# Shaping a minibinder for an Enterococcus HxlR-type protein

The target is an HTH hxlR-type domain-containing protein from Enterococcus.

Target sequence: MNEEKNCAISNIMNILGGKWKLEILWQILNDEGIRFNQLKRNIPGVTNVALIRCLKSLAEHKFIKRIDKKTVPPHVEYYTTEKTQLLFPILSQLAELGKTISS

Starting minibinder: SSLKEMIEDISEPFIKLFKSVKGSKEPKIRKAVRRTIPVFEEQAKVFEKQPELKAIFEEMIKEGKEVLQ

A model of the two together, with the target as the first chain:
Amino acid sequence: MNEEKNCAISNIMNILGGKWKLEILWQILNDEGIRFNQLKRNIPGVTNVALIRCLKSLAEHKFIKRIDKKTVPPHVEYYTTEKTQLLFPILSQLAELGKTISS
Amino acid sequence: SSLKEMIEDISEPFIKLFKSVKGSKEPKIRKAVRRTIPVFEEQAKVFEKQPELKAIFEEMIKEGKEVLQ
């Protein structure tokens, strides 16, 4: 019983959980094509390591796309996917509810 | 995977959370549940011409309202 509830909550937290993933999605959604350094500046307190891990996870779950423009110097841009654009209001409410119940 | 599958993957955690807090008198929990209802109602309108997707949001609305009863 507790294991089923913990697994469902853990799945939400693994996909979009943690402190940073929803805020990262929000920042990209509001500035499509944003670059890494600007994204980091927009999210006070996030480390390079944490931001890289979050972006990789979001890309693996199809919430964002990483587009390498293949220039010198390097130019990489981040975009949300249709999945994010359709589901973000829902995902925001799930995160809020989960946080409220867990506090 | 399909859009339906993605919405189902999101909806299942909501249903479980709503059932886990059914009957709660805690104001913060009730406020959080109440705030979800308009979001789901708007999504049901977005999917009005896709009955299988609309029904998923209608189920979440029903479960959320049962928490608030």

None of these binders has been made or tested, so every structure and binding effect here is a prediction.

## Along the binder's first helix

The first variant carries K16R, at a binder lysine with no stable hold on the target. Its binding outlook is likely neutral. The variant cannot be placed on the target with confidence, so the arginine's role is uncertain. The starting design remains the parent, the sequence on which further substitutions are made.

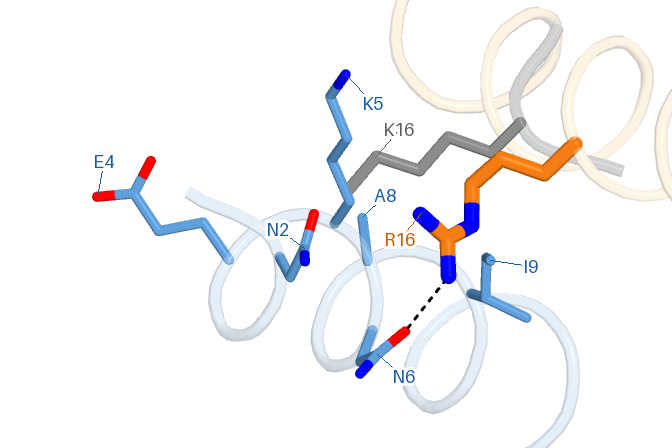
K16R, with the old side chain gray, the new one orange, and target residues including K5, A8 and I9 blue. Dashes in these pictures mark polar contacts in a single prediction; a bond that most other predictions lack is treated as absent in the text.

Next, L3M replaces a leucine resting on target L86, while F40L, in helix 2, replaces a ring that grazes target I90. This variant's engagement with the target likely intensifies. M3 lies against target K83 and L87, and L40 still only brushes I90. Elsewhere, binder I7 meets target L87, binder L17 reaches target G98, and binder T36 hydrogen-bonds to target Q93. The helices may sit more snugly, though neither substitution can take sole credit. Both enter the parent.

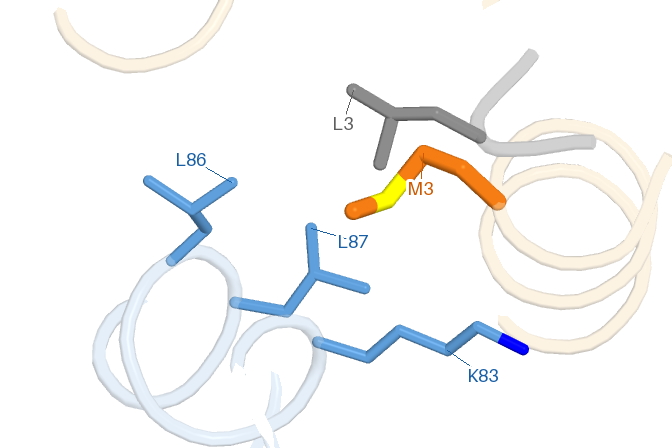
L3M beside target K83, L86 and L87.

M3G removes that methionine from target K83 and L87, and L17D puts a charge where leucine touched target L97, G98 and I101. The sequence containing both is predicted to bind about as tightly as the parent. G3 has no lasting contact, but the binder shifts: D17 hydrogen-bonds to target S10, N11 and the I12 backbone, and binder D9 forms a salt bridge with target K83. These polar gains may offset lost packing on target I90, L91 and L94. The parent stays.

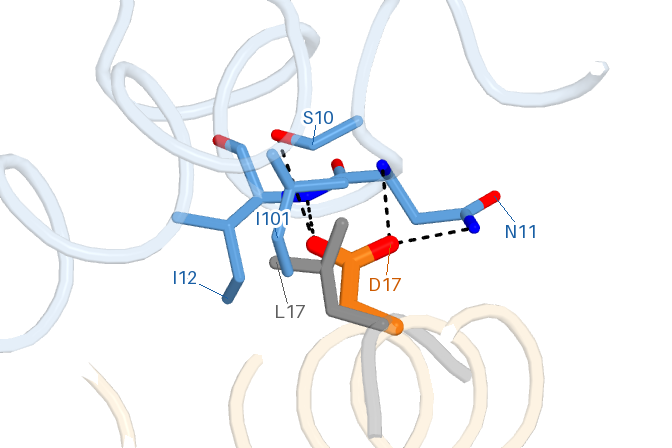
L17D near target S10, N11, I12 and I101, with the old binder overlaid on the new pose.

## Helix 2 and the target's L86–Q93 stretch

Binder T36 nestles against target Q93 and hydrogen-bonds to it. Should T36Y be made, recognition of the target is expected to deteriorate sharply. No reliable bound arrangement emerges. Tyrosine keeps a hydroxyl but carries it at the end of a large ring, probably too bulky for this spot. T36 stays.

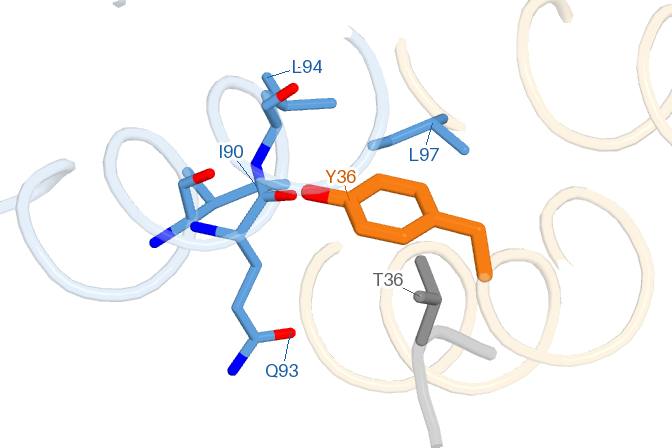
T36Y with target I90, Q93, L94 and L97.

Q43L replaces a glutamine that touches target I90 and hydrogen-bonds to the backbone of target L86. The predicted binding outlook is strongly negative. The variant has no dependable pose to inspect, but leucine's shorter, branched side chain may fit too poorly to make up for the hydrogen bond it gives up. It is dropped.

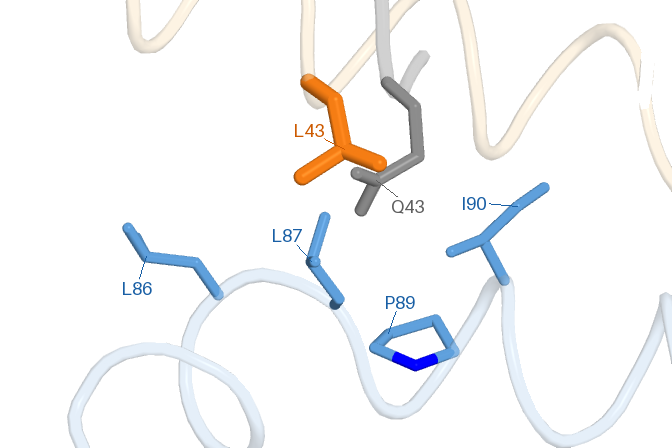
Q43L with target L86, L87, P89 and I90.

Q43R changes the same glutamine, beside target L86 and I90. This variant's engagement likely strengthens. Arginine keeps the backbone hydrogen bond and lies across target P89 as well as I90, while binder L40 closes in on I90. A long, flexible side chain seems to suit this surface. R43 joins the parent.

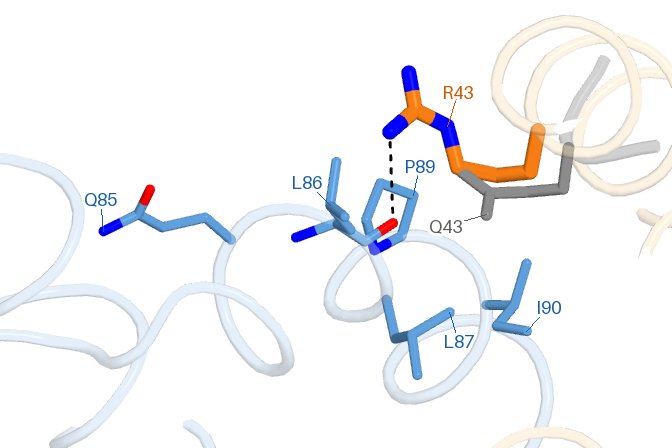
Q43R with target Q85, L86, L87, P89 and I90.

## Helix 1 and its neighbours across the target's helices

F18D replaces a ring resting on target L97, and R35K alters a helix 2 arginine that skims target Q93. The sequence containing them is predicted to bind far more loosely, and its placement is uncertain. Pressing a carboxylate against leucine is the more plausible culprit, since burying an unpaired charge is costly, but the two effects are not separated. Neither is kept.

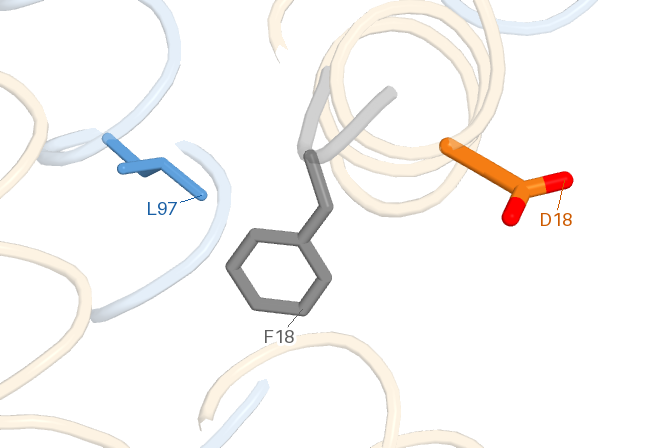
F18D near target L97, with the variant overlaid on the parent's pose.

Binder I10 sits against target L87, I90 and L91, and binder L17 against target I9, L97, G98 and I101. Should I10Y and L17T be made, recognition is expected to deteriorate. Y10 trades target I90 for F63, and T17 retains only L97 and I101. Binder M3 also loses target K83 and L87. The tyrosine may crowd its neighbours while threonine covers less nonpolar surface. The parent is unchanged.

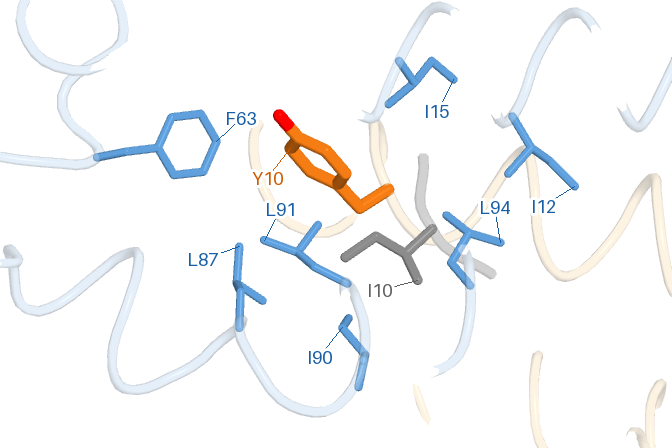
I10Y among target residues including F63, L87, I90 and L91.

M6I changes a methionine touching target F63, K83 and L87, and R35N shortens the arginine at the fringe of target Q93. The binding outlook is likely neutral. I6 keeps K83 and L87, N35 stays marginal, and binder F47 loses target L87. Both positions appear to have some latitude, and the parent stands.

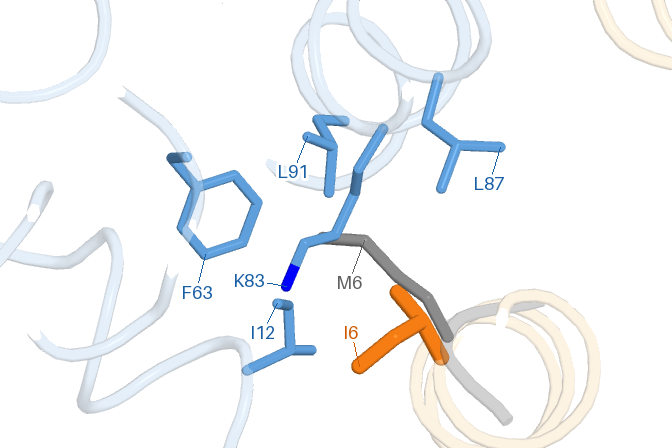
M6I with target residues including F63, K83 and L87.

I7F enlarges a residue lying on target L87, while F57L shrinks a helix 3 residue lying on target I90. This variant's engagement likely fades. F7 still meets L87, but binder M3 and F47 lose it. L57 hardly reaches I90, and binder I10 loses that contact too. Redistributing bulk may upset how these side chains fit together, and the pair is set aside.

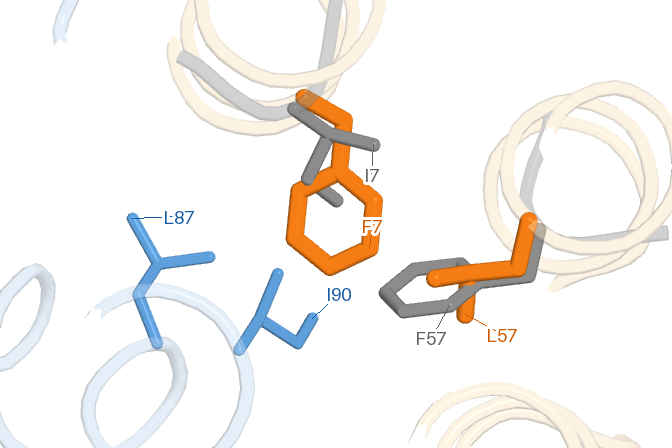
I7F and F57L beside target L87 and I90.

M6Y puts a ring in place of the methionine on target F63, K83 and L87. The sequence containing it is predicted to bind with roughly unchanged tightness. Tyrosine keeps K83 and L87 and swaps the F63 contact for a hydrogen bond to the backbone of target K62, apparently an even trade. The parent keeps M6.

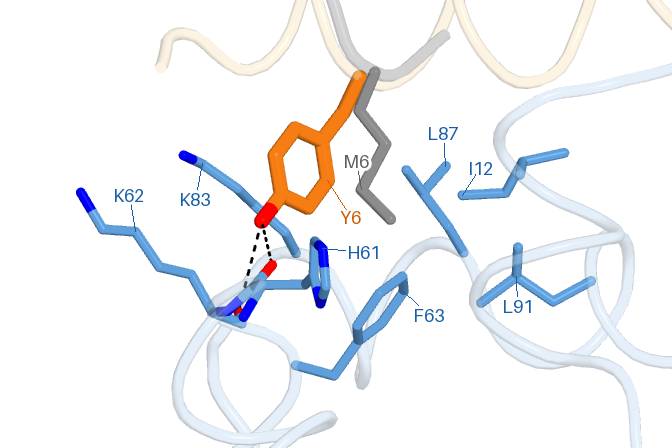
M6Y near target residues including K62, F63, K83 and L87.

Binder I10 contacts target L87, I90 and L91, whereas binder E12 only grazes target A8. Should I10W and E12V be made, recognition is expected to deteriorate severely. W10 touches target K83 and L87, leaving I90 and L91, and V12 finds no steady partner. As in the variant containing I10Y, binder M3 and M6 lose contacts. That suggests position 10 lacks room for a large ring, although neither ring is tried alone. Both substitutions are discarded.

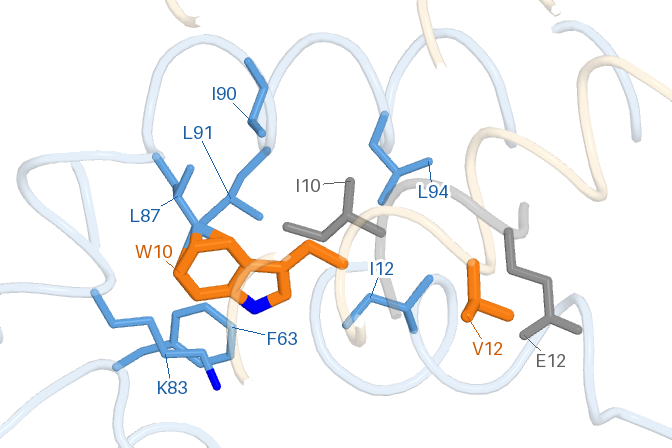
I10W and E12V with target residues including K83, L87, I90 and L91.

## The edges and middle of the interface

S20A removes the hydroxyl from a serine that just brushes target I101. The binding outlook is likely positive. Alanine makes no lasting contact itself, but the binder shifts. Its M6 now reaches target L25 and its I10 target L22, while M6 leaves target K83 and binder F47 leaves target L86 and L87. Alanine favors helices and may steady helix 1, though the contacts do not clearly explain the gain. A20 enters the parent.

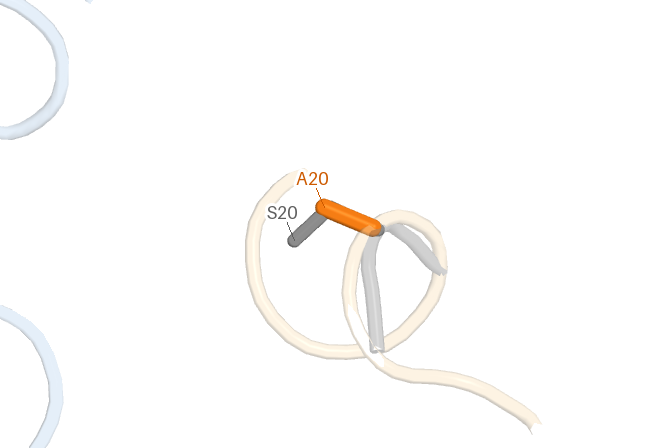
S20A, with the old binder overlaid on the new pose and no target residue close enough to draw.

P13V replaces a proline touching target I12 and L94. Alongside it, R43M replaces the arginine that covers target P89 and I90 and bonds to the L86 backbone. This variant's engagement likely intensifies. V13 meets target L16 and L94, and M43 spans target L87, P89 and I90 without the hydrogen bond. Binder V39 gains target I90 as binder F57 loses it. Removing proline may regularize helix 1, and methionine offers flexible reach that leucine lacks, but either could drive the gain. Both are carried forward.

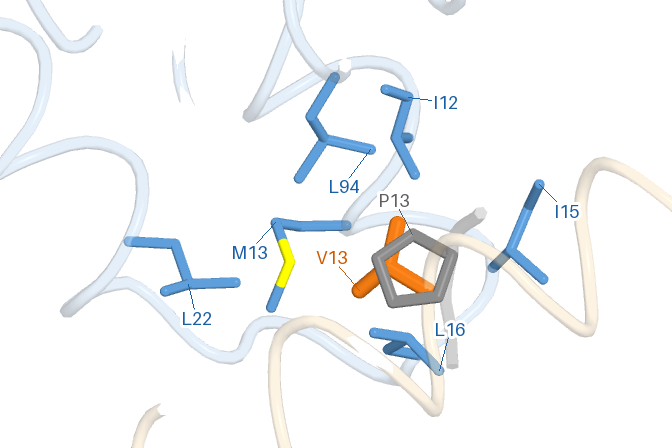
P13V among target residues including I12, L16, L22 and L94.

M6L changes a methionine now lying on target K21, L25 and F63, and L17F enlarges the leucine on target L97 and I101. The sequence containing both is predicted to bind more loosely. L6 touches target F63 and L87, and F17 keeps leucine's partners. However, binder I10, V13 and F18 lose target L91, L94 and L97, respectively. The new shapes may unseat the middle of the helix, and the parent is retained.

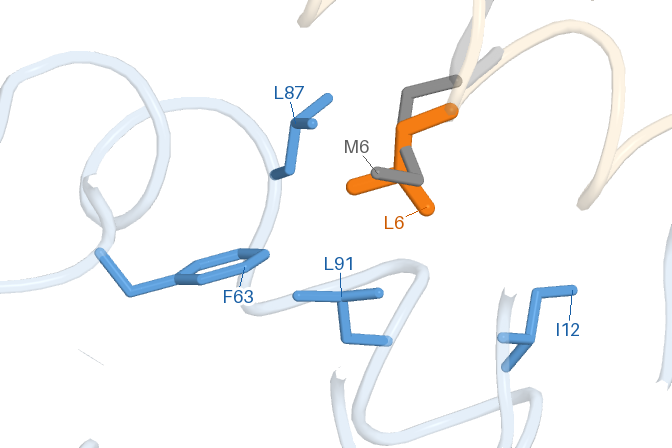
M6L near target I12, F63, L87 and L91, with the old binder overlaid on the new pose.

Binder S2, in the N-terminal loop, skims target H61 and F63, while binder V39 rests on target P89, I90 and Q93. Should S2M and V39Y be made, recognition is expected to continue much as before. M2 settles against target K21, S57, H61 and F63. Meanwhile, binder Y39 and I10 both lose target I90, and binder D9 loses its salt bridge to target K21. Gains at the edge may cancel these losses. Neither substitution is adopted.

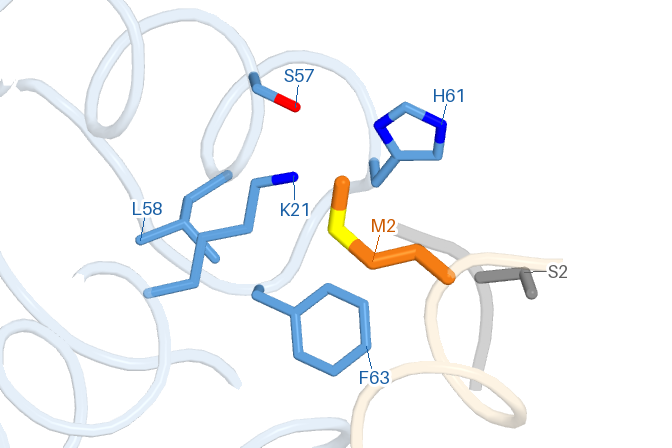
S2M with target K21, S57, L58, H61 and F63.

## The interface as a whole

The best design carries L3M, P13V, S20A, F40L and Q43M. It is predicted to bind far better than the start, with a confidently modelled interface.

Final sequence: SSMKEMIEDISEVFIKLFKAVKGSKEPKIRKAVRRTIPVLEEMAKVFEKQPELKAIFEEMIKEGKEVLQ

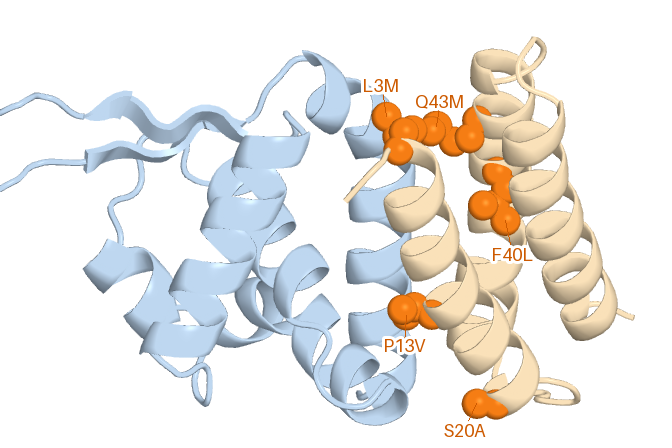
The final complex, with the target pale blue, the binder pale orange and side chains that differ from the start as orange spheres.

The predictions favor a continuous nonpolar stripe along binder helix 1. M3, M6 and I7 cover the region around target F63 and L87, with some freedom at position 6. Compact I10 and V13 fit against target L16, L22, I90, L91 and L94. F14, L17, F18 and V21 extend the stripe over target L97 and I101. Alongside it, acidic D9 and E12 pair with target K19, and D9 also with K21.

On helix 2, the predictions favor a small hydrogen-bonding residue at position 36, facing target Q93. They also favor modest aliphatic side chains at 39 and 40, and a long, flexible one at 43, around target P89 and I90. Back in helix 1, alanine is preferred to serine at 20, even without a target contact.

The clearest things to avoid are tyrosine at 36 and leucine at 43. Paired substitutions also argue, less directly, against large rings at 10, a charge at 18, and the combinations I7F with F57L and M6L with L17F.